A lysine on one strand of the target sits at the centre of this site, offering a binder both a positive charge and a long hydrocarbon stem. The target is a hypervirulence associated protein TUDOR domain-containing protein from Micrococcaceae, possibly just one domain of it, and the binder is a nanobody. Every structure here, and every gain, loss or tie, is computed rather than measured.

Target sequence: MSLSKGTPVEWNTPQGTTHGKIVQKKVSDFELDGHTHRASQDEPLYVVESAKTGARAAHKASALTVKE

Starting nanobody: EVQLVESGGGLVQPGGSLRLSCAASGRISSDSWMGWYRQAPGKGRELVAGIILYGGDTGYADSVKGRFTISRDNAKNTLYLQMNSLRPEDTAVYYCAFRQTLETGTVIRTYDYWGQGTLVTVSS

Predicted starting complex, target first:
Amino acid sequence: MSLSKGTPVEWNTPQGTTHGKIVQKKVSDFELDGHTHRASQDEPLYVVESAKTGARAAHKASALTVKE
Amino acid sequence: EVQLVESGGGLVQPGGSLRLSCAASGRISSDSWMGWYRQAPGKGRELVAGIILYGGDTGYADSVKGRFTISRDNAKNTLYLQMNSLRPEDTAVYYCAFRQTLETGTVIRTYDYWGQGTLVTVSS
Repeated sequence: MSLSKGTPVEWNTPQGTTHGKIVQKKVSDFELDGHTHRASQDEPLYVVESAKTGARAAHKASALTVKE
Repeated sequence: EVQLVESGGGLVQPGGSLRLSCAASGRISSDSWMGWYRQAPGKGRELVAGIILYGGDTGYADSVKGRFTISRDNAKNTLYLQMNSLRPEDTAVYYCAFRQTLETGTVIRTYDYWGQGTLVTVSS
């Protein structure tokens, strides 16, 4: 399954499950709101945006569930 | 640089409806998010509804699902909140919010903008 920009997804937060969209795939290290995230071509991270709050987070593909 | 101006608040009876508007000015990216928060007297600010500008995905607090609808007019750069079946516990100052994300090189940062709020009172 391709996890491209615009793909609707769900993921878990400490406050419960949220939903939103993938906004970016990262294949190298980056900083998100002051926090360093490690990514590579073999282990990419996906930046997601919550529809509820607009908050962004970085997750591995295994932490995301694609919505239909 | 982004400015948000809310309108449409007022006094309404339980069961009534109101439509809030938020006019946004300045540079608005399609990769941004807009939403509504509210703050009742003596309480913290809480999420009401949000919309991802790219594609229009929406999210709602459980307490307003089925009663409130967030929407946006792209041509006028205006965010709306249609509030139906209003209850006394919906009484609050309602704030429009804009969350902009900027990326420079390998650094991504999020910036929040808030309006001044519009008062909604639901009472007999």

Numbering runs sequentially along each chain and follows no antibody scheme. Substitutions are always in the nanobody, and target residues are labelled as such.

That lysine is target K21. In the starting model, CDR2 lies against it, with I52 and D57 touching it directly. In CDR1, D31 pairs with target K5, and W33 covers the target's A51 to G54 turn. CDR3 passes target R56 and K26, then forms backbone hydrogen bonds with target E31 and D33. Each variant is built on the baseline, the best design so far, and compared with it.

## Variant 1

G50L, G55T and D57Q, all in CDR2, together come out far behind in the prediction. The variant has no reliable docked model, so only the old contacts can guide us. G50 skims target A51 and K52, G55 skims target K21, and D57 forms a salt bridge with that lysine. Glutamine removes the charge and leucine may crowd the turn, but the effects cannot be separated.

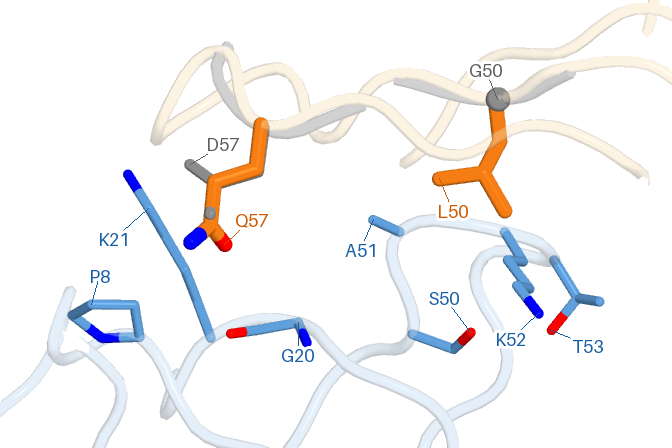
D57Q and G50L overlaid on the earlier pose near target K21, A51 and K52, with old side chains gray, new ones orange and target residues blue. These views use one predicted model apiece and draw its polar contacts as dashes; the discussion ignores those that don't recur across predictions.

## Variant 2

With Y54D, T101S and T106V, predicted binding is stronger. In CDR2, Y54 rests against target K5 and G6. Aspartate gives that up, keeps the backbone hydrogen bond to target K21 and adds a salt bridge to it, a plausible source of the gain. In CDR3, S101 still touches target R56 but loses threonine's hydrogen bond, while V106 preserves the backbone pairing with target E31. Elsewhere, D57 loosens against target K21 and R109 loses its salt bridge to target E31. All three substitutions enter the baseline.

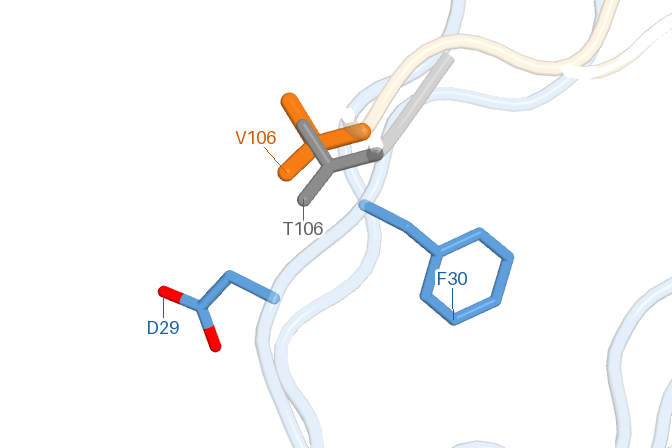
T106V beside target D29 and F30.

## Variant 3

G59M, I108Y and T110K are predicted to weaken binding sharply, and the complex cannot be modelled with confidence. In CDR3, I108 normally nestles against target F30 and L32, and T110 hydrogen-bonds to target D33. Lysine might seem a good partner for that aspartate, but it cannot copy a short hydroxyl's geometry. Tyrosine at 108 and methionine at 59, in CDR2, also add bulk that may not fit.

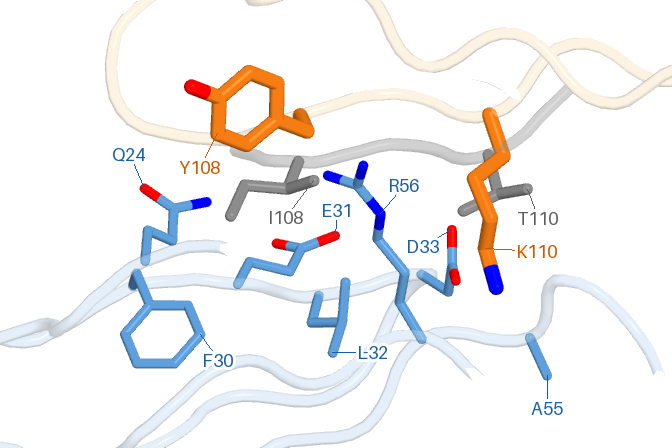
I108Y and T110K overlaid on the earlier pose near target F30, L32 and D33.

## Variant 4

The pair W33S and G50L ranks far worse, with no dependable binding geometry. W33 spreads over the target's A51 to G54 turn and hydrogen-bonds to the backbone of target A51. Serine is much too small to replace that surface. G50L is also present in variant 1, however, so losing the tryptophan may be only part of the explanation.

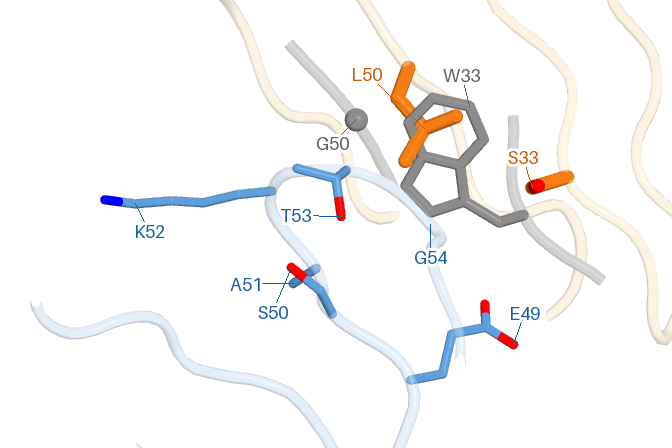
W33S and G50L beside the target stretch from E49 to G54.

## Variant 5

Combining G50P, D54Q and V106I makes the modelled interaction much weaker. Proline gains contact with target K52, but neighbouring contacts slip: W33 with target A51, I52 with target K21, and the backbone of D31 with target R56. Q54 loses both the salt bridge and the backbone hydrogen bond to target K21, only brushing target G6. I106 keeps its backbone pairing, so the CDR2 changes look the likelier causes.

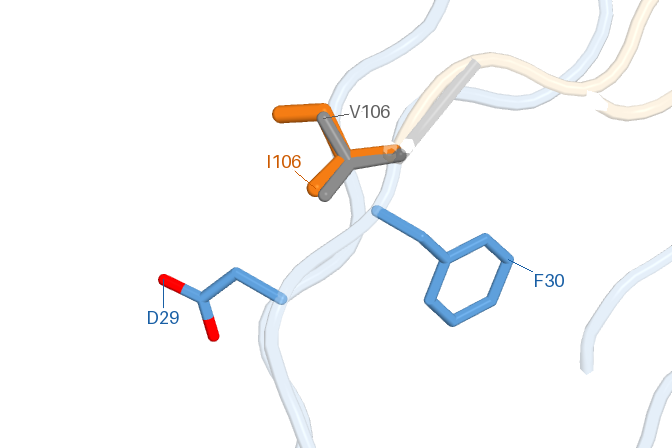
V106I beside target D29 and F30.

## Variant 6

Predicted binding is far weaker with D54S, T58V and I108L. S54 hardly reaches target K21, and both of aspartate's polar links to it disappear. V58 keeps the hydrogen bond to target H19, which uses the binder's backbone. L108 holds its backbone pairing and its contact with target L32 but leaves target F30. As in variant 5, a neutral residue at 54 accompanies the drop, suggesting that the charge matters.

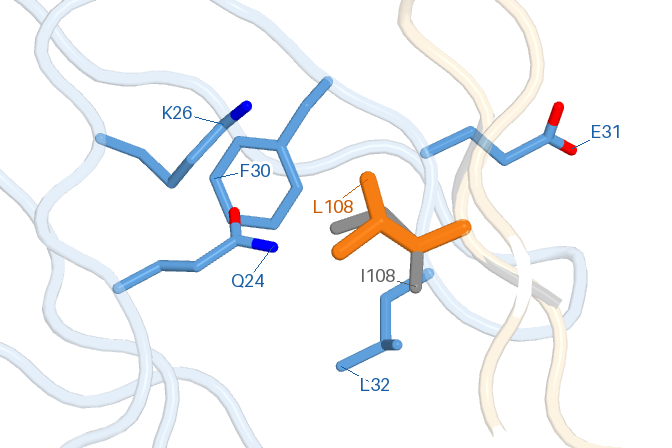
I108L near target F30, E31 and L32.

## Variant 7

I52Y with E103Y falls far behind in the prediction and yields no trustworthy complex. I52 fits among target K21, E49, S50 and A51, where an aromatic ring may be too large. In CDR3, E103 forms a salt bridge with target K26 that tyrosine cannot make. Either change could account for the result.

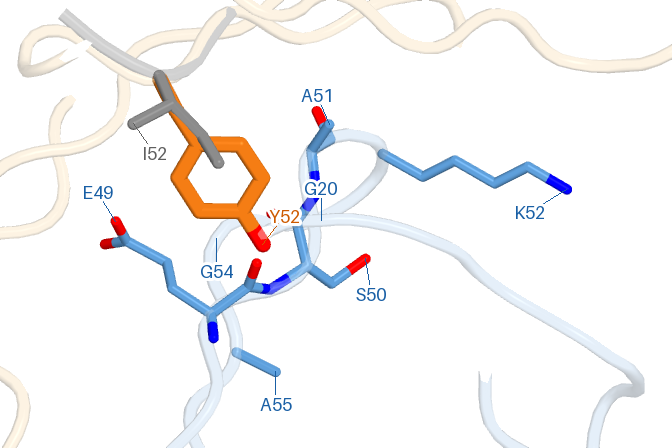
I52Y overlaid on the earlier pose near target E49, S50 and A51.

## Variant 8

G50L, D57E and T110I rank much worse, and the nanobody's placement is uncertain. D57 only grazes target K21 and A51 in this baseline, and glutamate keeps its charge. Isoleucine at 110 removes the hydroxyl that can bond to target D33. Leucine at 50 again accompanies a large loss, which casts suspicion on it, though it never appears alone.

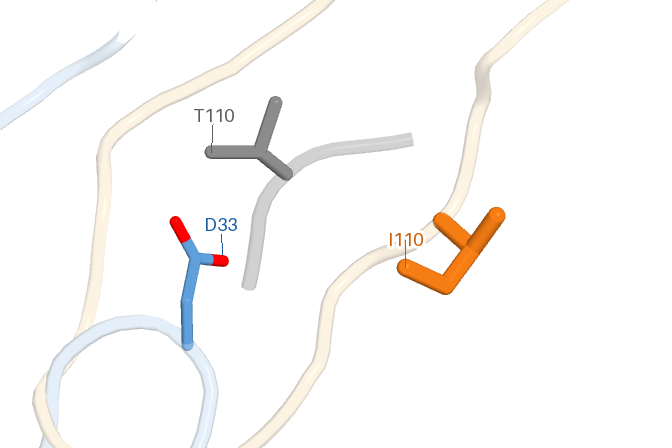
T110I overlaid on the earlier pose beside target D33.

## Variant 9

I52L and S101A together come out ahead in the prediction. Leucine keeps isoleucine's contacts with target K21, E49 and A51, dropping the one with target S50. Alanine touches target R56 just as serine does, so a hydroxyl seems unnecessary there. No new contact explains the gain, though leucine's different branching may fit more comfortably. Both substitutions are carried forward.

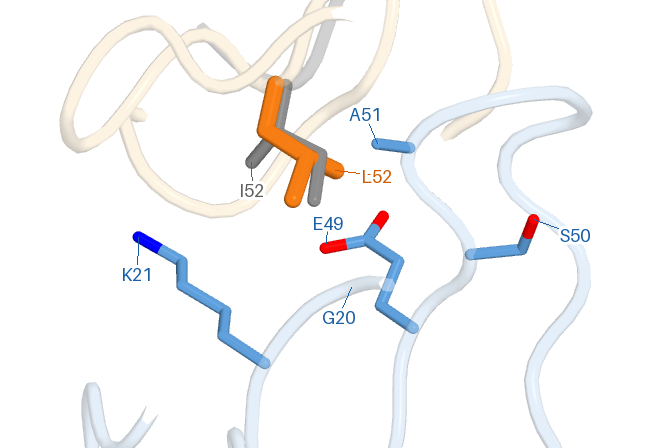
I52L among target K21, E49, S50 and A51.

## Variant 10

G55V, G59D and L102V leave predicted binding essentially unchanged. Both glycines have only glancing contacts. In their place, V55 leans on target K21, while D59 hydrogen-bonds to target H19 and lies against target A51 and K52. D57 also bonds to target H19 and L52 reaches target S50, but D54 loses its backbone hydrogen bond to target K21. Position 102, in CDR3, has no lasting target contact with either side chain. The extra contacts bring no net benefit, and the baseline stays.

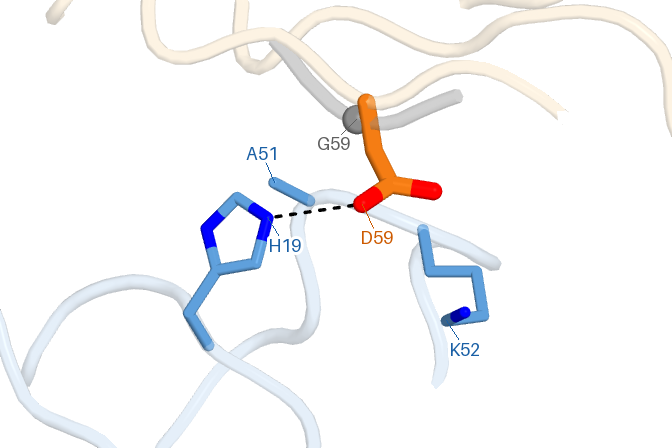
G59D beside target H19, A51 and K52.

## Variant 11

With L52M, R99Y and I108R, the modelled interaction gets far weaker and no convincing arrangement emerges. R99, in CDR3, hydrogen-bonds to the backbone of target T53 and touches target G54, a reach that tyrosine is unlikely to reproduce. Arginine at 108 brings a charge to the hydrophobic patch of target F30 and L32. Methionine at 52 looks milder, but its effect is hidden among the others.

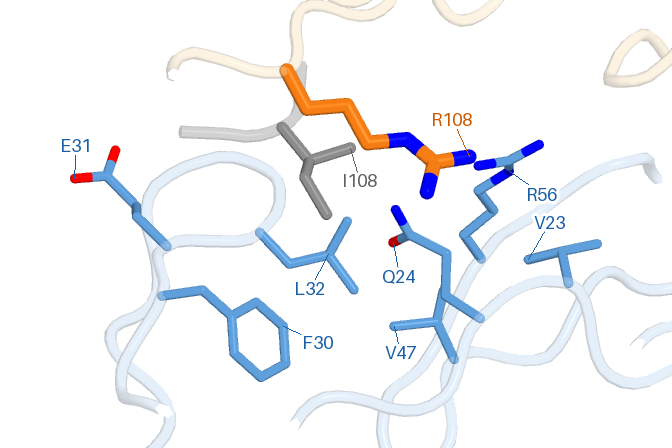
I108R overlaid on the earlier pose near target F30, L32 and R56.

## Variant 12

W33T, D54Y and T58K are predicted to weaken binding greatly, leaving the docking unresolved. Threonine cannot cover the target's turn as tryptophan does, and restoring tyrosine at 54 removes the salt bridge to target K21. K58 also adds positive charge near an already basic surface. Since the starting design docks with Y54, that reversion alone probably does not explain the result.

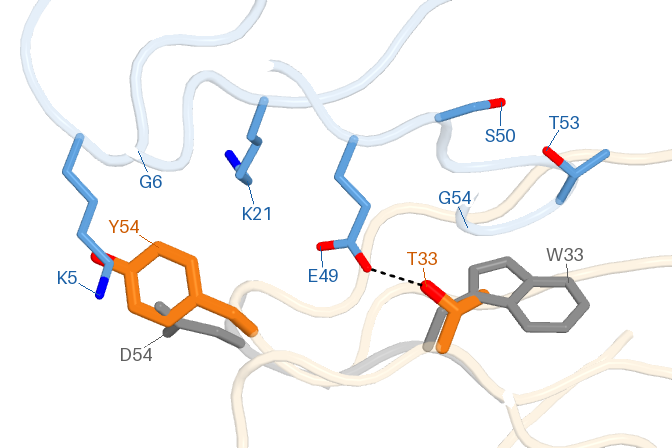
W33T and D54Y near target K5, K21, T53 and G54.

## Variant 13

The set D31E, D57P and R109L ranks worse. E31 forms a salt bridge with target K5 but gives up the backbone hydrogen bond that D31 makes to target R56. Proline at 57 draws back from target A51, removes a negative charge and constrains CDR2. Position 109 just skims target D33 before and after. The new salt bridge apparently does not cover the losses.

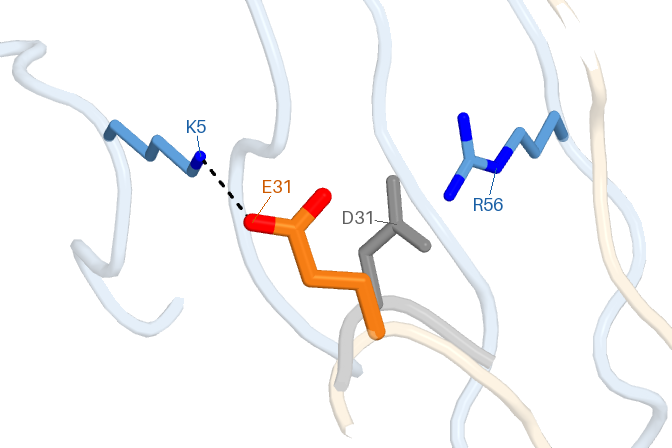
D31E near target K5 and R56.

## Variant 14

G59V plus I108L comes out well behind in the prediction, by a large margin and without a credible docked structure. G59 lies close to target H19, A51 and K52. Aspartate fits there in variant 10, so the difficulty may be valine's branched, nonpolar shape rather than having a side chain at all. I108L also features in the large drop of variant 6 and may share the blame.

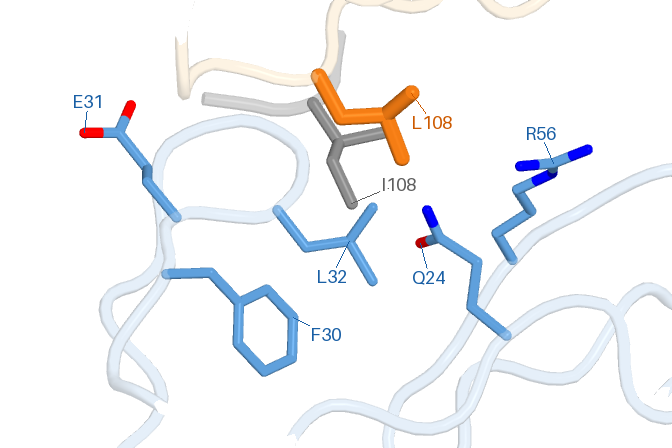
I108L overlaid on the earlier pose near target F30, E31 and L32.

## Variant 15

S30L, G55V and G59D are predicted to strengthen binding. As in variant 10, V55 rests on target K21, D59 bonds to target H19 and touches target K52, and D54 loses its backbone hydrogen bond. This time D31 gains salt bridges with target K5 and K21, at the price of approaching the like-charged target E49.

The two variants differ only in carrying S30L or L102V, and neither position makes steady target contact. L30 may reposition its CDR1 neighbour D31, or L102V may have masked a benefit earlier. S30L, G55V and G59D all join the baseline.

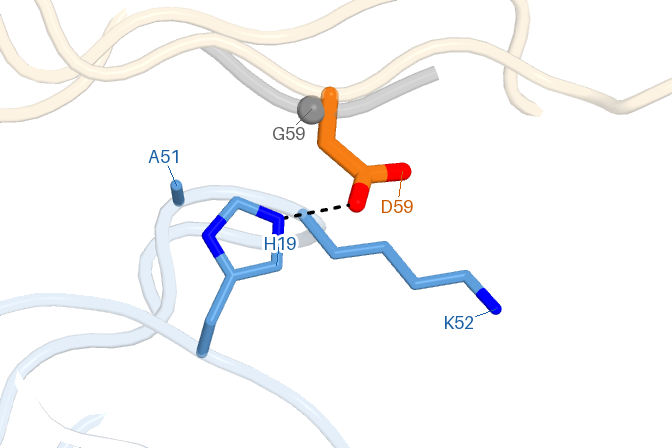
G59D beside target H19, A51 and K52.

## Variant 16

Predicted binding becomes much weaker with D31N and R99L, and the model finds no secure placement. In this baseline D31 forms salt bridges with target K5, K21 and R56. Asparagine has nearly the same shape but no charge to offer them. Leucine at 99 cannot supply arginine's hydrogen bond to the backbone of target T53. Both are plausible causes.

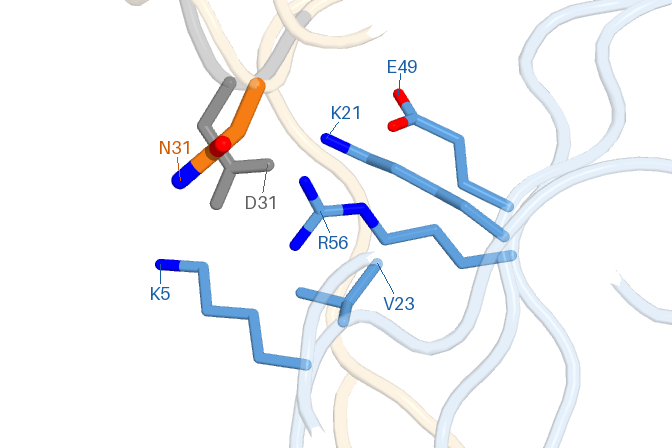
D31N overlaid on the earlier pose near target K5, K21, E49 and R56.

## Variant 17

L52F, T58L and I108L together rank far worse, with no reliable model of the complex. L52 sits against target G20, K21, E49 and A51, and phenylalanine may overfill that space, as suspected for tyrosine in variant 7. T58 now only brushes target H19 and A51. I108L again alters the side chain touching target L32, so the ring cannot be singled out.

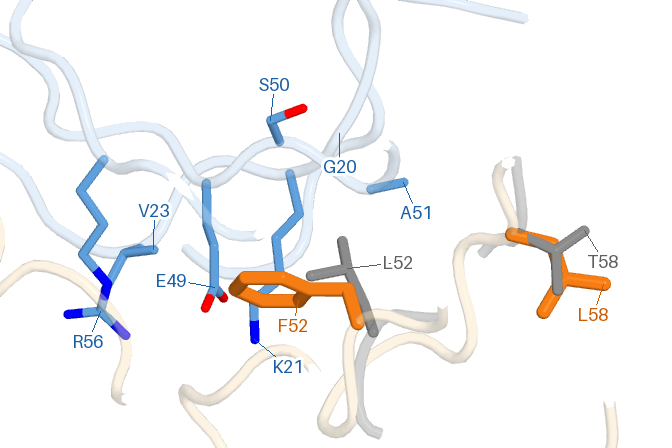
L52F and T58L overlaid on the earlier pose near target G20, K21, E49 and A51.

## Variant 18

The modelled interaction weakens greatly with D59G, A101N and R109Y. Returning to glycine removes the hydrogen bond to target H19 and the close contact with target K52. N101 still touches target R56, but D31 loses its salt bridge and backbone hydrogen bond to that arginine, perhaps because the larger neighbour disturbs it. Y109 loses even arginine's light contact with target E31 and D33. Earlier baselines carry G59, so the reversion may not be the whole story.

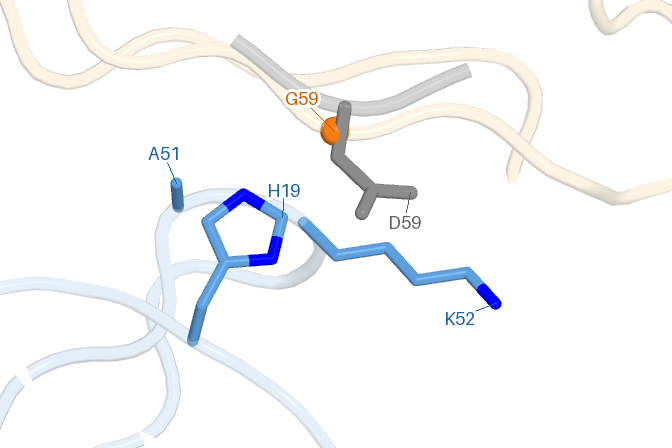
D59G beside target H19, A51 and K52.

## Variant 19

W33Y and V107R put the design far behind in the prediction, and its position on the target is unsettled. Tyrosine stays aromatic, but it is smaller than tryptophan and lacks the ring NH suited to bonding with the backbone of target A51. V107, in CDR3, lies against target E31. Arginine could in principle pair with that glutamate, but valine's preference for an extended backbone may matter more here.

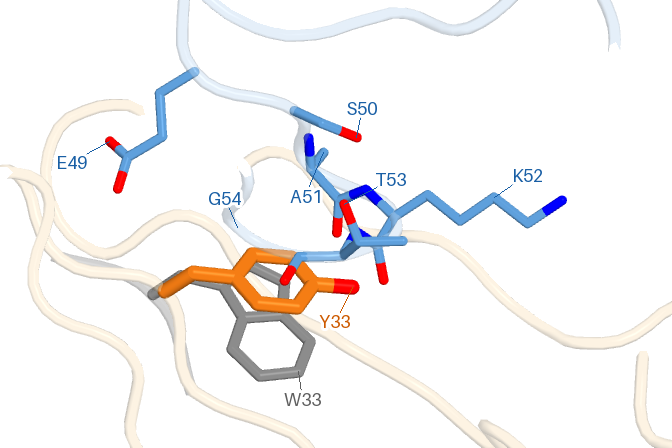
W33Y overlaid on the earlier pose beside target A51, K52, T53 and G54.

## What the predictions favor

The best design is variant 15, which carries S30L, I52L, Y54D, G55V, G59D, T101A and T106V. It ranks far better than the start, and its modelled interface is confident.

Final nanobody: EVQLVESGGGLVQPGGSLRLSCAASGRISLDSWMGWYRQAPGKGRELVAGILLDVGDTDYADSVKGRFTISRDNAKNTLYLQMNSLRPEDTAVYYCAFRQALETGVVIRTYDYWGQGTLVTVSS

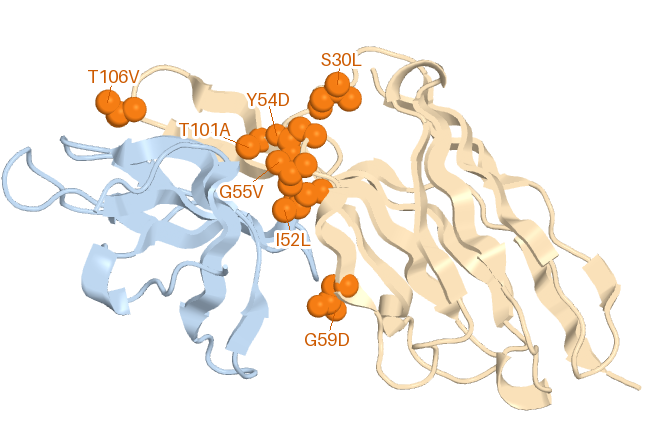
The whole final complex, with the target pale blue, the binder pale orange and side chains that differ from the start as orange spheres.

Because the substitutions come in groups, preferences at single positions are inferences. The predictions favor short acidic side chains facing the target's basic surface: D31 among target K5, K21 and R56, D54 at target K21, and D57 and D59 by target H19. The compact aliphatic L52 and V55 complete the surroundings of target K21. The target's A51 to G54 turn appears to want W33 across it and R99 bonding to its backbone, with glycine kept at binder position 50.

Along CDR3, the models favor a small residue at 101 against target R56, and E103 reaching target Q24 and K26. The β-branched V106, V107, I108 and T110 line the target's E31 to D33 edge, where backbone pairing does much of the work and T110 adds a hydroxyl for target D33.

The changes to avoid are those accompanying weaker predicted binding: replacing W33, R99 or I108, putting leucine or proline at 50 or an aromatic ring at 52, removing the charge at 31 or 54, and adding long basic side chains to the paired stretch of CDR3.